A nanobody against a Frankiaceae response regulator receiver protein

A methionine projected from a helix of the target, a response regulator receiver protein from Frankiaceae, and the starting nanobody gathered around it. The structures and binding effects described here were computed rather than measured, and could be mistaken.

Target sequence: MRAIGTRPYIPGRALIVDDNDMIRTLVSRLLSHDGHEVDAAASVEDALALPVADYHALIIDVRLGAERGTDLIERLRSQDPSMPARCLLLTGGIDDDLPPDVAVLYKPFTADDLSAAVRALGDVQPSGASPR

Starting nanobody: QVQLQESGGGLVQAGGSLRLSCAGSGRISDADYLAWFRQAPGKEREFVSSIERSSDFPVYRDSVKGRFTIARDNAANAVYLQMNSLKPEDTAVYYCAALDLRNDYNYWGQGTQVTVSS

Folding the sequences together gives this model.
């Protein structure tokens, strides 16, 4: 492997964080259909137990049982201020106090909506995005 | 409240086919996604297939691709799962599900047993 001073390529790893089993499963399958390698977590605690810095996209539901997806984002921000740029919040549209520097996808969304929103995260941040 | 009722399960030999149907008592067409899940004894419920309301875009679990086909009939307020080339590993209770993303609701049917004998 030739070493060049560029960021290592990390193909299409995504994390879905949602306490609703059906949404978590559906989003995982839609992202996998797009070629992403997808991990899933049901809670803030479960998400933080994963190697969160390795994901190019973190798709996070605003409502996570007793906690909020925004709590997870603030935990990630405190560890690495670049992490919010990789995050996509899923919201029903009635949630207040969403961070203005995090992308939002409103429910209901189609497969195309989700795909476009995730790809837009890659446009903001050099990901070494895998051409498929 | 949407009520979902599955039908079409039964006993079939390996290599055989079954067609599952799911009918809704409410407006199944208002759900954003319709899906099939299954649960074998002692295992977690797992995703089988889904279909998107607006586009009929289907998604399948890898192990059923090419063997199962999901389809929707809005006029009948129903979703179907055609299961071909059945394997003993497909033995499970199959559940129809409807996801209303806007209201954050999941609706589940009561399940229908599929048994594939070797």
């Amino acid at each position: 492997m030739r070493a060049i001073g560029t960021r290592p390529y990390i193909p299409g790893r995504a994390l879905i964080v949602d306490d609703n089993d059906m949404i978590r499963t559906l989003v995982s399958r839609l992202l996998s259909h797009d070629g992403h390698e997808v991990d899933a977590a049901a809670s803030v605690e479960d998400a933080l137990a994963l190697p969160v810095a390795d994901y190019h996209a973190l798709i996070i539901d605003v409502r996570l049982g007793a906690e909020r997806g925004t709590d997870l984002i603030e935990r990630l921000r405190s560890q690495d201020p670049s992490m919010p740029a990789r995050c996509l919040l899923l919201t029903g549209g009635i949630d207040d106090d969403l961070p203005p520097d995090v992308a939002v996808l409103y429910k209901p969304f189609t497969a195309d909506d989700l795909s476009a929103a995730v790809r837009a995260l890659g446009d903001v941040q050099p990901s070494g995005a895998s051409p498929r | 409240q949407v009520q979902l009722q599955e039908s079409g399960g039964g006993l079939v030999q390996a290599g055989g086919s079954l067609r599952l149907s799911c009918a809704g008592s409410g407006r199944i067409s208002d759900a954003d996604y319709l899906a099939w899940f299954r649960q074998a004894p002692g295992k977690e419920r797992e995703f089988v297939s889904s279909i998107e309301r607006s586009s009929d875009f289907p998604v399948y679990r890898d192990s059923v691709k090419g063997r199962f086909t999901i389809a929707r009939d809005n006029a009948a307020n129903a979703v179907y799962l055609q299961m071909n080339s059945l394997k003993p590993e497909d033995t499970a209770v199959y559940y129809c599900a409807a996801l209303d993303l806007r209201n954050d609701y999941n609706y589940w049917g009561q399940g229908t047993q599929v048994t594939v004998s070797s």

Numbering runs sequentially along each chain, not by an antibody scheme. That methionine, Met22, met the binder's Phe37, Ala97, Leu99, Asn106 and Trp108. The site continued along the target's helix through Leu26, Arg29 and His33, and across to a neighbouring stretch from Pro108 to Ala111. A script chose the replacements, and each step was compared with the running best.

Step 1. L101M and N106V altered the binder's CDR3, where Leu101 had rested against the target's Ile23, Pro108 and Phe109, and Asn106 had touched Met22 and hydrogen-bonded to Asn20. Incorporating the pair was predicted to boost affinity, making this the running best. Met101 exchanged Ile23 for Lys107, while Val106 kept Met22 but lost the hydrogen bond. Flexible methionine may have suited the target's loop, though neither replacement was tested alone.

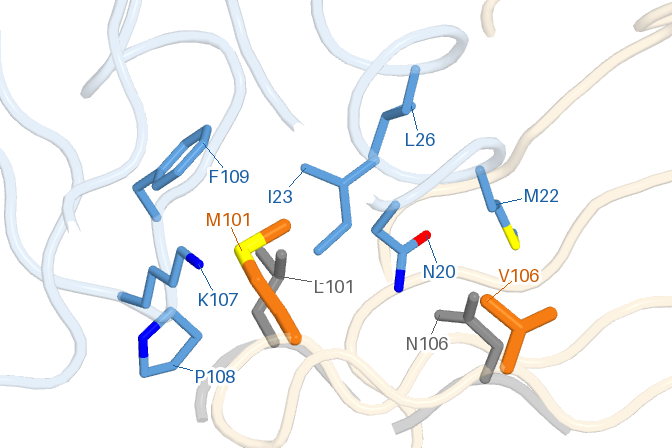
L101M and N106V near the target's Asn20, Met22 and Lys107 to Phe109, with old side chains gray, new ones orange and target residues blue. The close-ups each come from a single predicted structure, whose polar contacts are dashed; the text goes by what most predictions agree on, which may be fewer bonds.

Step 2. E52Q changed the binder's Glu52 in CDR2, which had lain against the target's Thr110 and hydrogen-bonded to the Ala111 backbone. The computed verdict was a greatly impaired binder, and it was dropped. No reliable binding arrangement emerged. Glutamine is nearly the same shape but neutral, suggesting that the charge mattered: a carboxylate is a strong partner for a backbone NH.

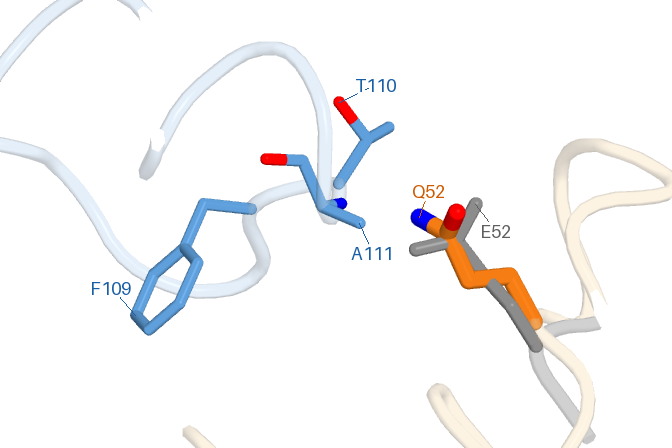
E52Q beside the target's Phe109, Thr110 and Ala111.

Step 3. P58K replaced a CDR2 proline that had made no lasting contact with the target. With it, the binder was expected to bind much as before, so the running best stood. Lys58 only grazed the target's His33, and the binder's Tyr33 lost its hydrogen bond to the Phe109 backbone. This peripheral position seemed to tolerate the change.

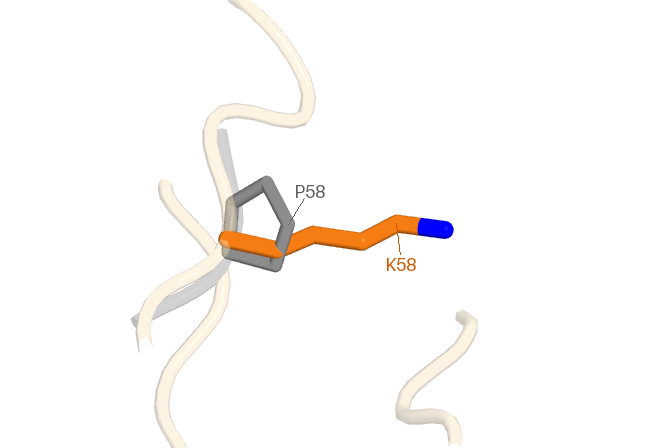
P58K, with no target residue near enough to be drawn.

Step 4. E52L, F57L and V59Y came together in CDR2. Glu52 had held the target's Thr110 and Ala111, Phe57 had leaned on His33 and Ala111, and Val59 on Arg29. Predicted affinity afterwards was sharply reduced, and the set was discarded. The model could not place the binder with confidence. Leucine cannot make glutamate's hydrogen bond, a plausible cause given step 2, although the other replacements may have contributed.

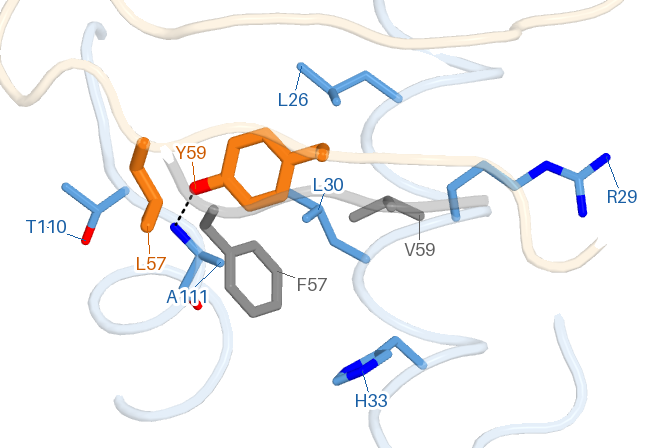
V59Y and F57L near the target's Arg29, Leu30, His33 and Ala111.

Step 5. Y33N in CDR1 accompanied E52L and F57L. The binder's Tyr33 had covered the target's Leu26 and hydrogen-bonded to the backbone of Phe109 and Ala111, which Glu52 and Phe57 also contacted. Incorporating all three was predicted to cut affinity severely, and they were not kept. No dependable pose was found, perhaps because every side chain holding Ala111 had changed at once.

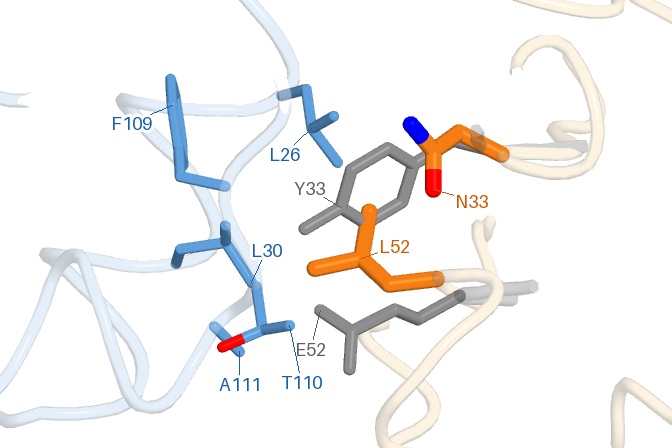
Y33N and E52L near the target's Leu26 and Phe109 to Ala111.

Step 6. V59W and M101W put tryptophans where the binder's Val59 had met the target's Arg29 and Met101 had met Lys107, Pro108 and Phe109. The modelled verdict was a much weaker binder, leaving the running best unchanged. Its position on the target was uncertain. Either large, rigid ring might have been too bulky for its space.

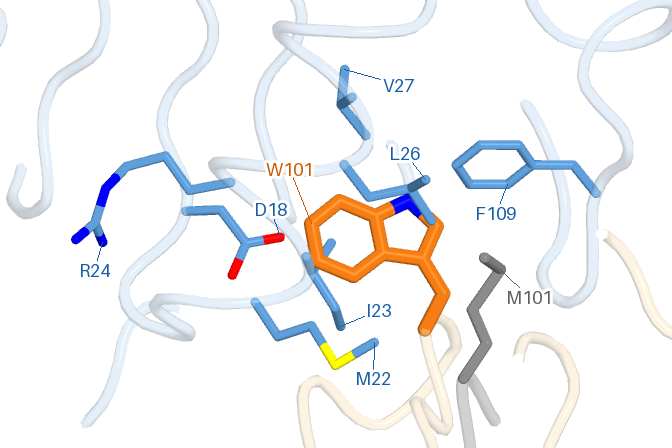
M101W, laid onto the earlier design's pose, near the target's Ile23, Leu26 and Phe109.

Step 7. S50W enlarged a CDR2 serine that had just brushed the target's Leu26. With it, the binder was expected to bind far less avidly, and it was set aside. Trp50 reached the target's Thr25, Leu26 and Arg29, but the binder's Tyr33 lost both backbone hydrogen bonds and Phe57 left Ala111. The ring probably acted as a wedge, gaining contact with the helix at the expense of more valuable interactions.

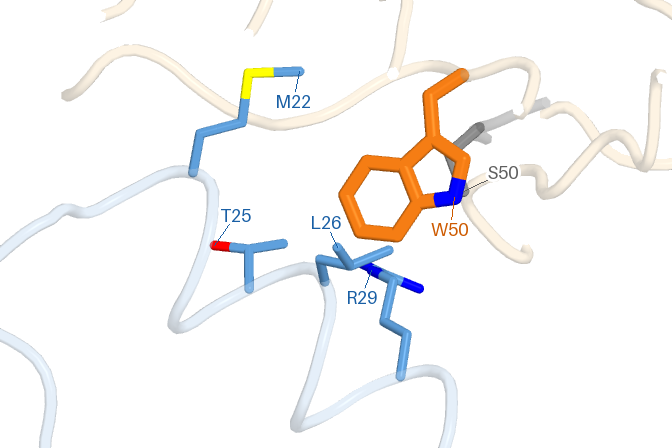
S50W against the target's Thr25, Leu26 and Arg29.

Step 8. D32V and S50Y replaced the binder's Asp32, which had sat against the target's Pro108 from CDR1, and Ser50, at the edge of Leu26. Computed affinity fell steeply, and neither was retained. No convincing complex formed in the model. A second aromatic ring at position 50 fitted the idea of crowding, though losing Asp32 could also have hurt.

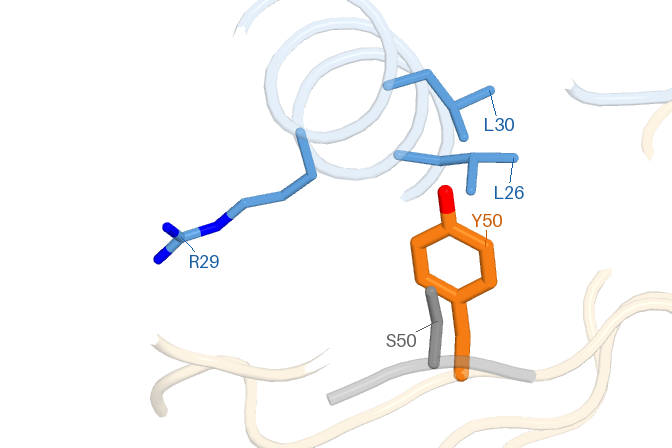
S50Y near the target's Leu26, Arg29 and Leu30.

Step 9. S54I and F57L in CDR2 joined A97V in CDR3. Ser54 had skimmed the target's Thr110, Phe57 had rested on His33 and Ala111, and Ala97 on Met22. Incorporating them was predicted to reduce affinity, so they were dropped. Ile54 settled against Thr110, but Leu57 hardly reached its partners and Val97 lost steady contact. One improved contact apparently could not offset two weakened ones.

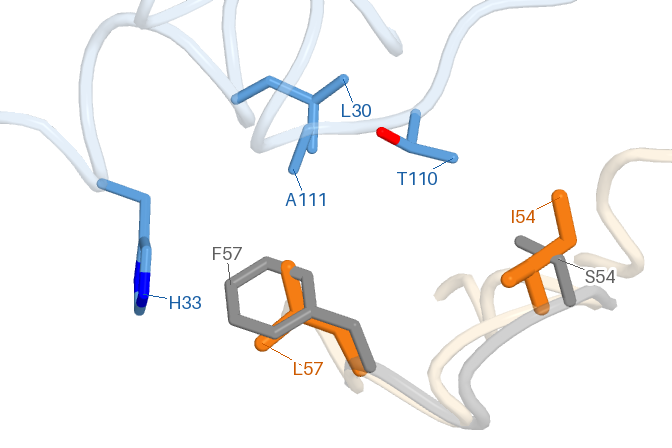
F57L and S54I near the target's His33, Thr110 and Ala111.

Step 10. P58K returned alongside Y105D and V106N in CDR3. Pro58 had stood clear of the target, Tyr105 had grazed its Asn20, and Val106 had touched Met22. The predicted verdict was an improved binder, which became the running best. Lys58 and Asp105 made no steady contacts. Asn106 regained its hydrogen bond to Asn20 while keeping Met22, and the binder's Asp104 now bonded to Asn20 through its side chain instead of its backbone. This polar network may have helped, but no replacement was isolated.

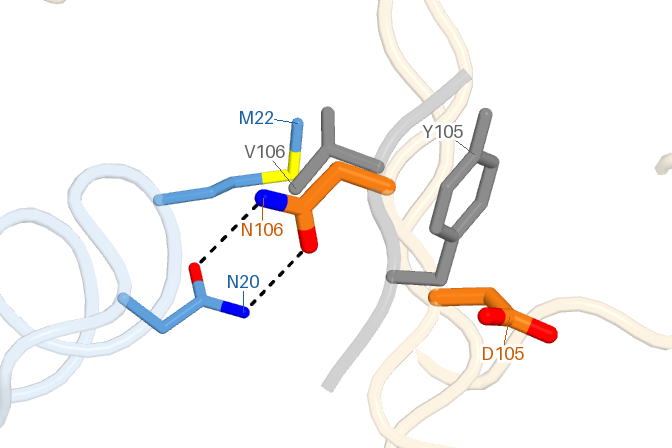
V106N and Y105D beside the target's Asn20 and Met22.

Step 11. L34A in CDR1 and S55D in CDR2 changed residues without steady target contacts, while F57Y altered the ring lying on the target's Leu30, His33 and Ala111. With these, the binder was expected to bind less avidly, and the running best stayed. Tyr57 hydrogen-bonded to His33, but Asp55 sat near the target's Asp112. Repulsion between those negative charges was one possible cause; Ala34 might also have loosened the binder's own core.

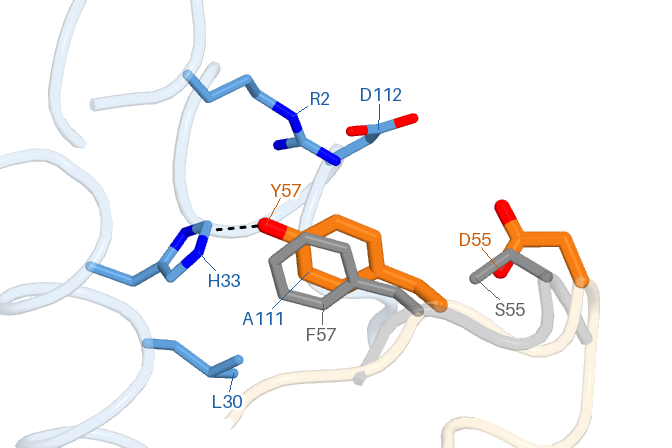
F57Y and S55D near the target's Leu30, His33, Ala111 and Asp112.

Step 12. V59G and N106Y replaced the binder's Val59, against the target's Arg29, and Asn106, against Asn20 and Met22. Modelled affinity afterwards was greatly reduced, and the pair was discarded. Gly59 lost its contact, and the binder's Lys65 came near the similarly positive Arg29. Tyr106 touched Asn20 and Met22 without a hydrogen bond. Since valine had served there without one, bulk at 106 or the changes around Arg29 seemed likelier explanations.

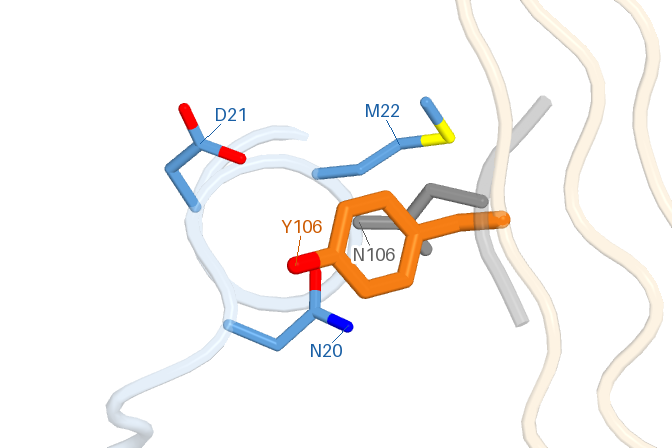
N106Y beside the target's Asn20, Asp21 and Met22.

Step 13. D32I, Y33W and F57L were combined. The binder's Asp32 had touched the target's Pro108, Tyr33 had engaged Leu26 and the Ala111 backbone, and Phe57 had spanned Leu30, His33 and Ala111. Incorporating them was predicted to lower affinity drastically, and none was kept. Ile32 still met Pro108, but Trp33 lay on Leu26 and Leu30 without the hydrogen bond, Leu57 retained only Leu30, and the binder's Phe37 left Thr25. Added hydrophobic surface seemingly could not replace the hold on Ala111.

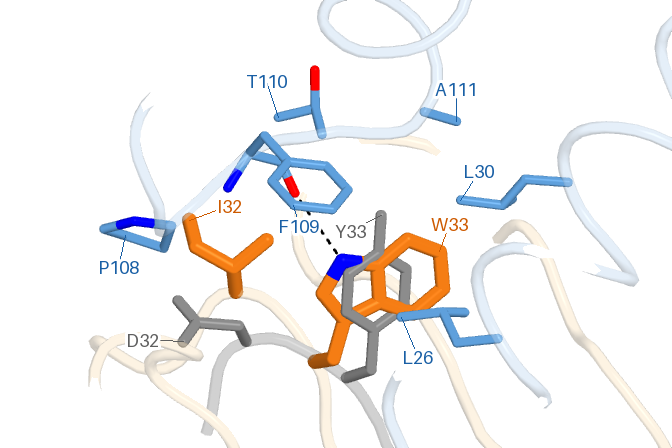
Y33W and D32I near the target's Leu26, Leu30, Pro108 and Ala111.

Step 14. Y33S and S54N replaced the binder's Tyr33, on the target's Leu26 and Ala111, and Ser54, lightly touching Thr110. The computed verdict was an impaired binder, which was not carried forward. Ser33 scarcely reached Leu26, and Asn54 made no steady contact. The binder's Asp32 left Pro108, Phe37 left Met22, and Asp104 neared the like-charged Asp19. Serine was probably too short to bridge the two halves of the site.

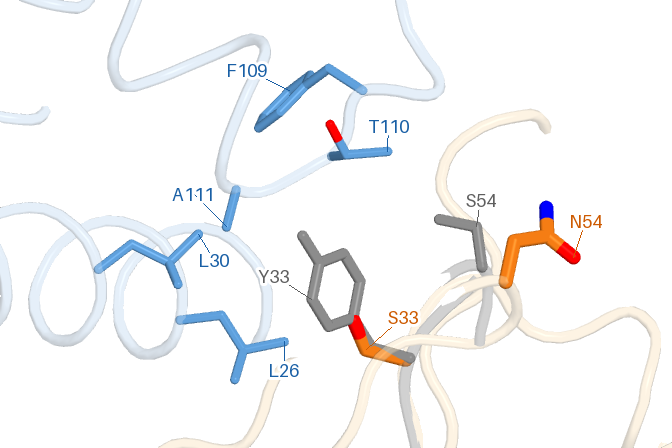
Y33S and S54N near the target's Leu26, Thr110 and Ala111.

Step 15. A31L changed a CDR1 alanine with no steady target contact. With it, the binder was expected to bind more avidly, and it became the running best. Leu31 made no steady contact either, although the binder's Met101 regained the target's Lys107 and Asn106 added a hydrogen bond to Asp21. Any effect was presumably indirect; the contacts did not explain how it arose.

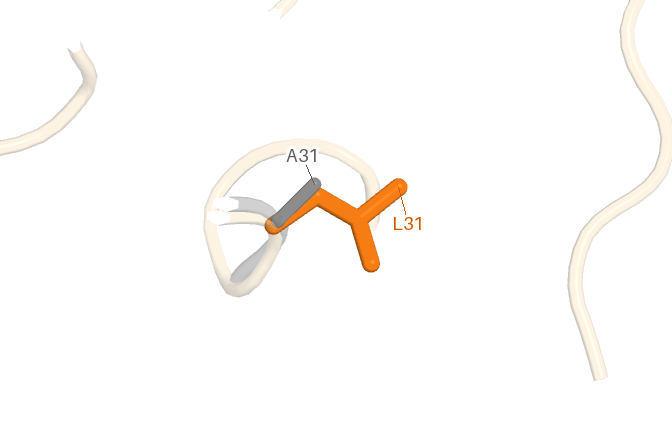
A31L, with no target residue close enough to be shown.

Step 16. D32Y, D104R and N106Y were made together. The binder's Asp32 had touched the target's Pro108; Asp104 had formed a salt bridge with Lys107, close to Asp61; and Asn106 had touched Met22 and hydrogen-bonded to Asn20 and Asp21. Predicted affinity dropped heavily, and the set was rejected. The binder could not be reliably positioned. Arginine might have suited Asp61 but would have repelled Lys107, and either tyrosine could have crowded the interface.

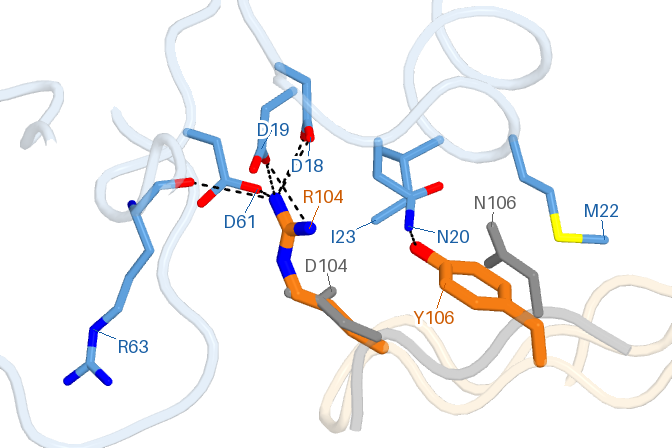
D104R and N106Y near the target's Asn20, Met22, Asp61 and Arg63.

The best design overall came from step 15 and was predicted to bind far better than the start. It carried A31L, P58K, L101M and Y105D, with position 106 back to asparagine.

Final nanobody: QVQLQESGGGLVQAGGSLRLSCAGSGRISDLDYLAWFRQAPGKEREFVSSIERSSDFKVYRDSVKGRFTIARDNAANAVYLQMNSLKPEDTAVYYCAALDMRNDDNYWGQGTQVTVSS

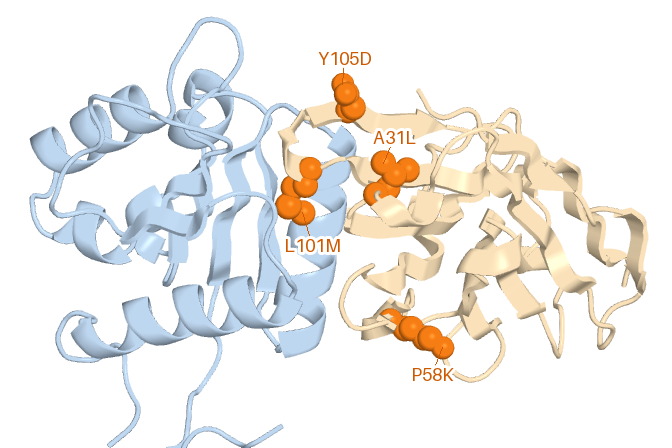
The whole final complex, with the target pale blue, the binder pale orange and side chains that differ from the start as orange spheres.

The predictions favored a binder that held both halves of the site. At the target's Phe109 to Ala111 stretch, they preferred a carboxylate at binder position 52 and a tyrosine at 33 to bond with the backbone, with phenylalanine at 57 reaching across to Leu30 and His33. On the helix, the best design surrounded Met22 with Ala97, Leu99 and Trp108, and laid Phe37 and Phe47 against Thr25. It also had flexible Met101 along the target's Lys107 to Phe109, acidic Asp104 facing Lys107, and a compact amide at 106 for Asn20 and Asp21.

The predictions most directly disfavored a neutral amide at binder position 52 and a large ring at 50. Less certainly, since these came in combinations, they argued against replacing Asp32 or Tyr33, shrinking Phe57, putting bulky rings at 59, 101 or 106, and placing like charges beside the target's Arg29, Lys107 or Asp112.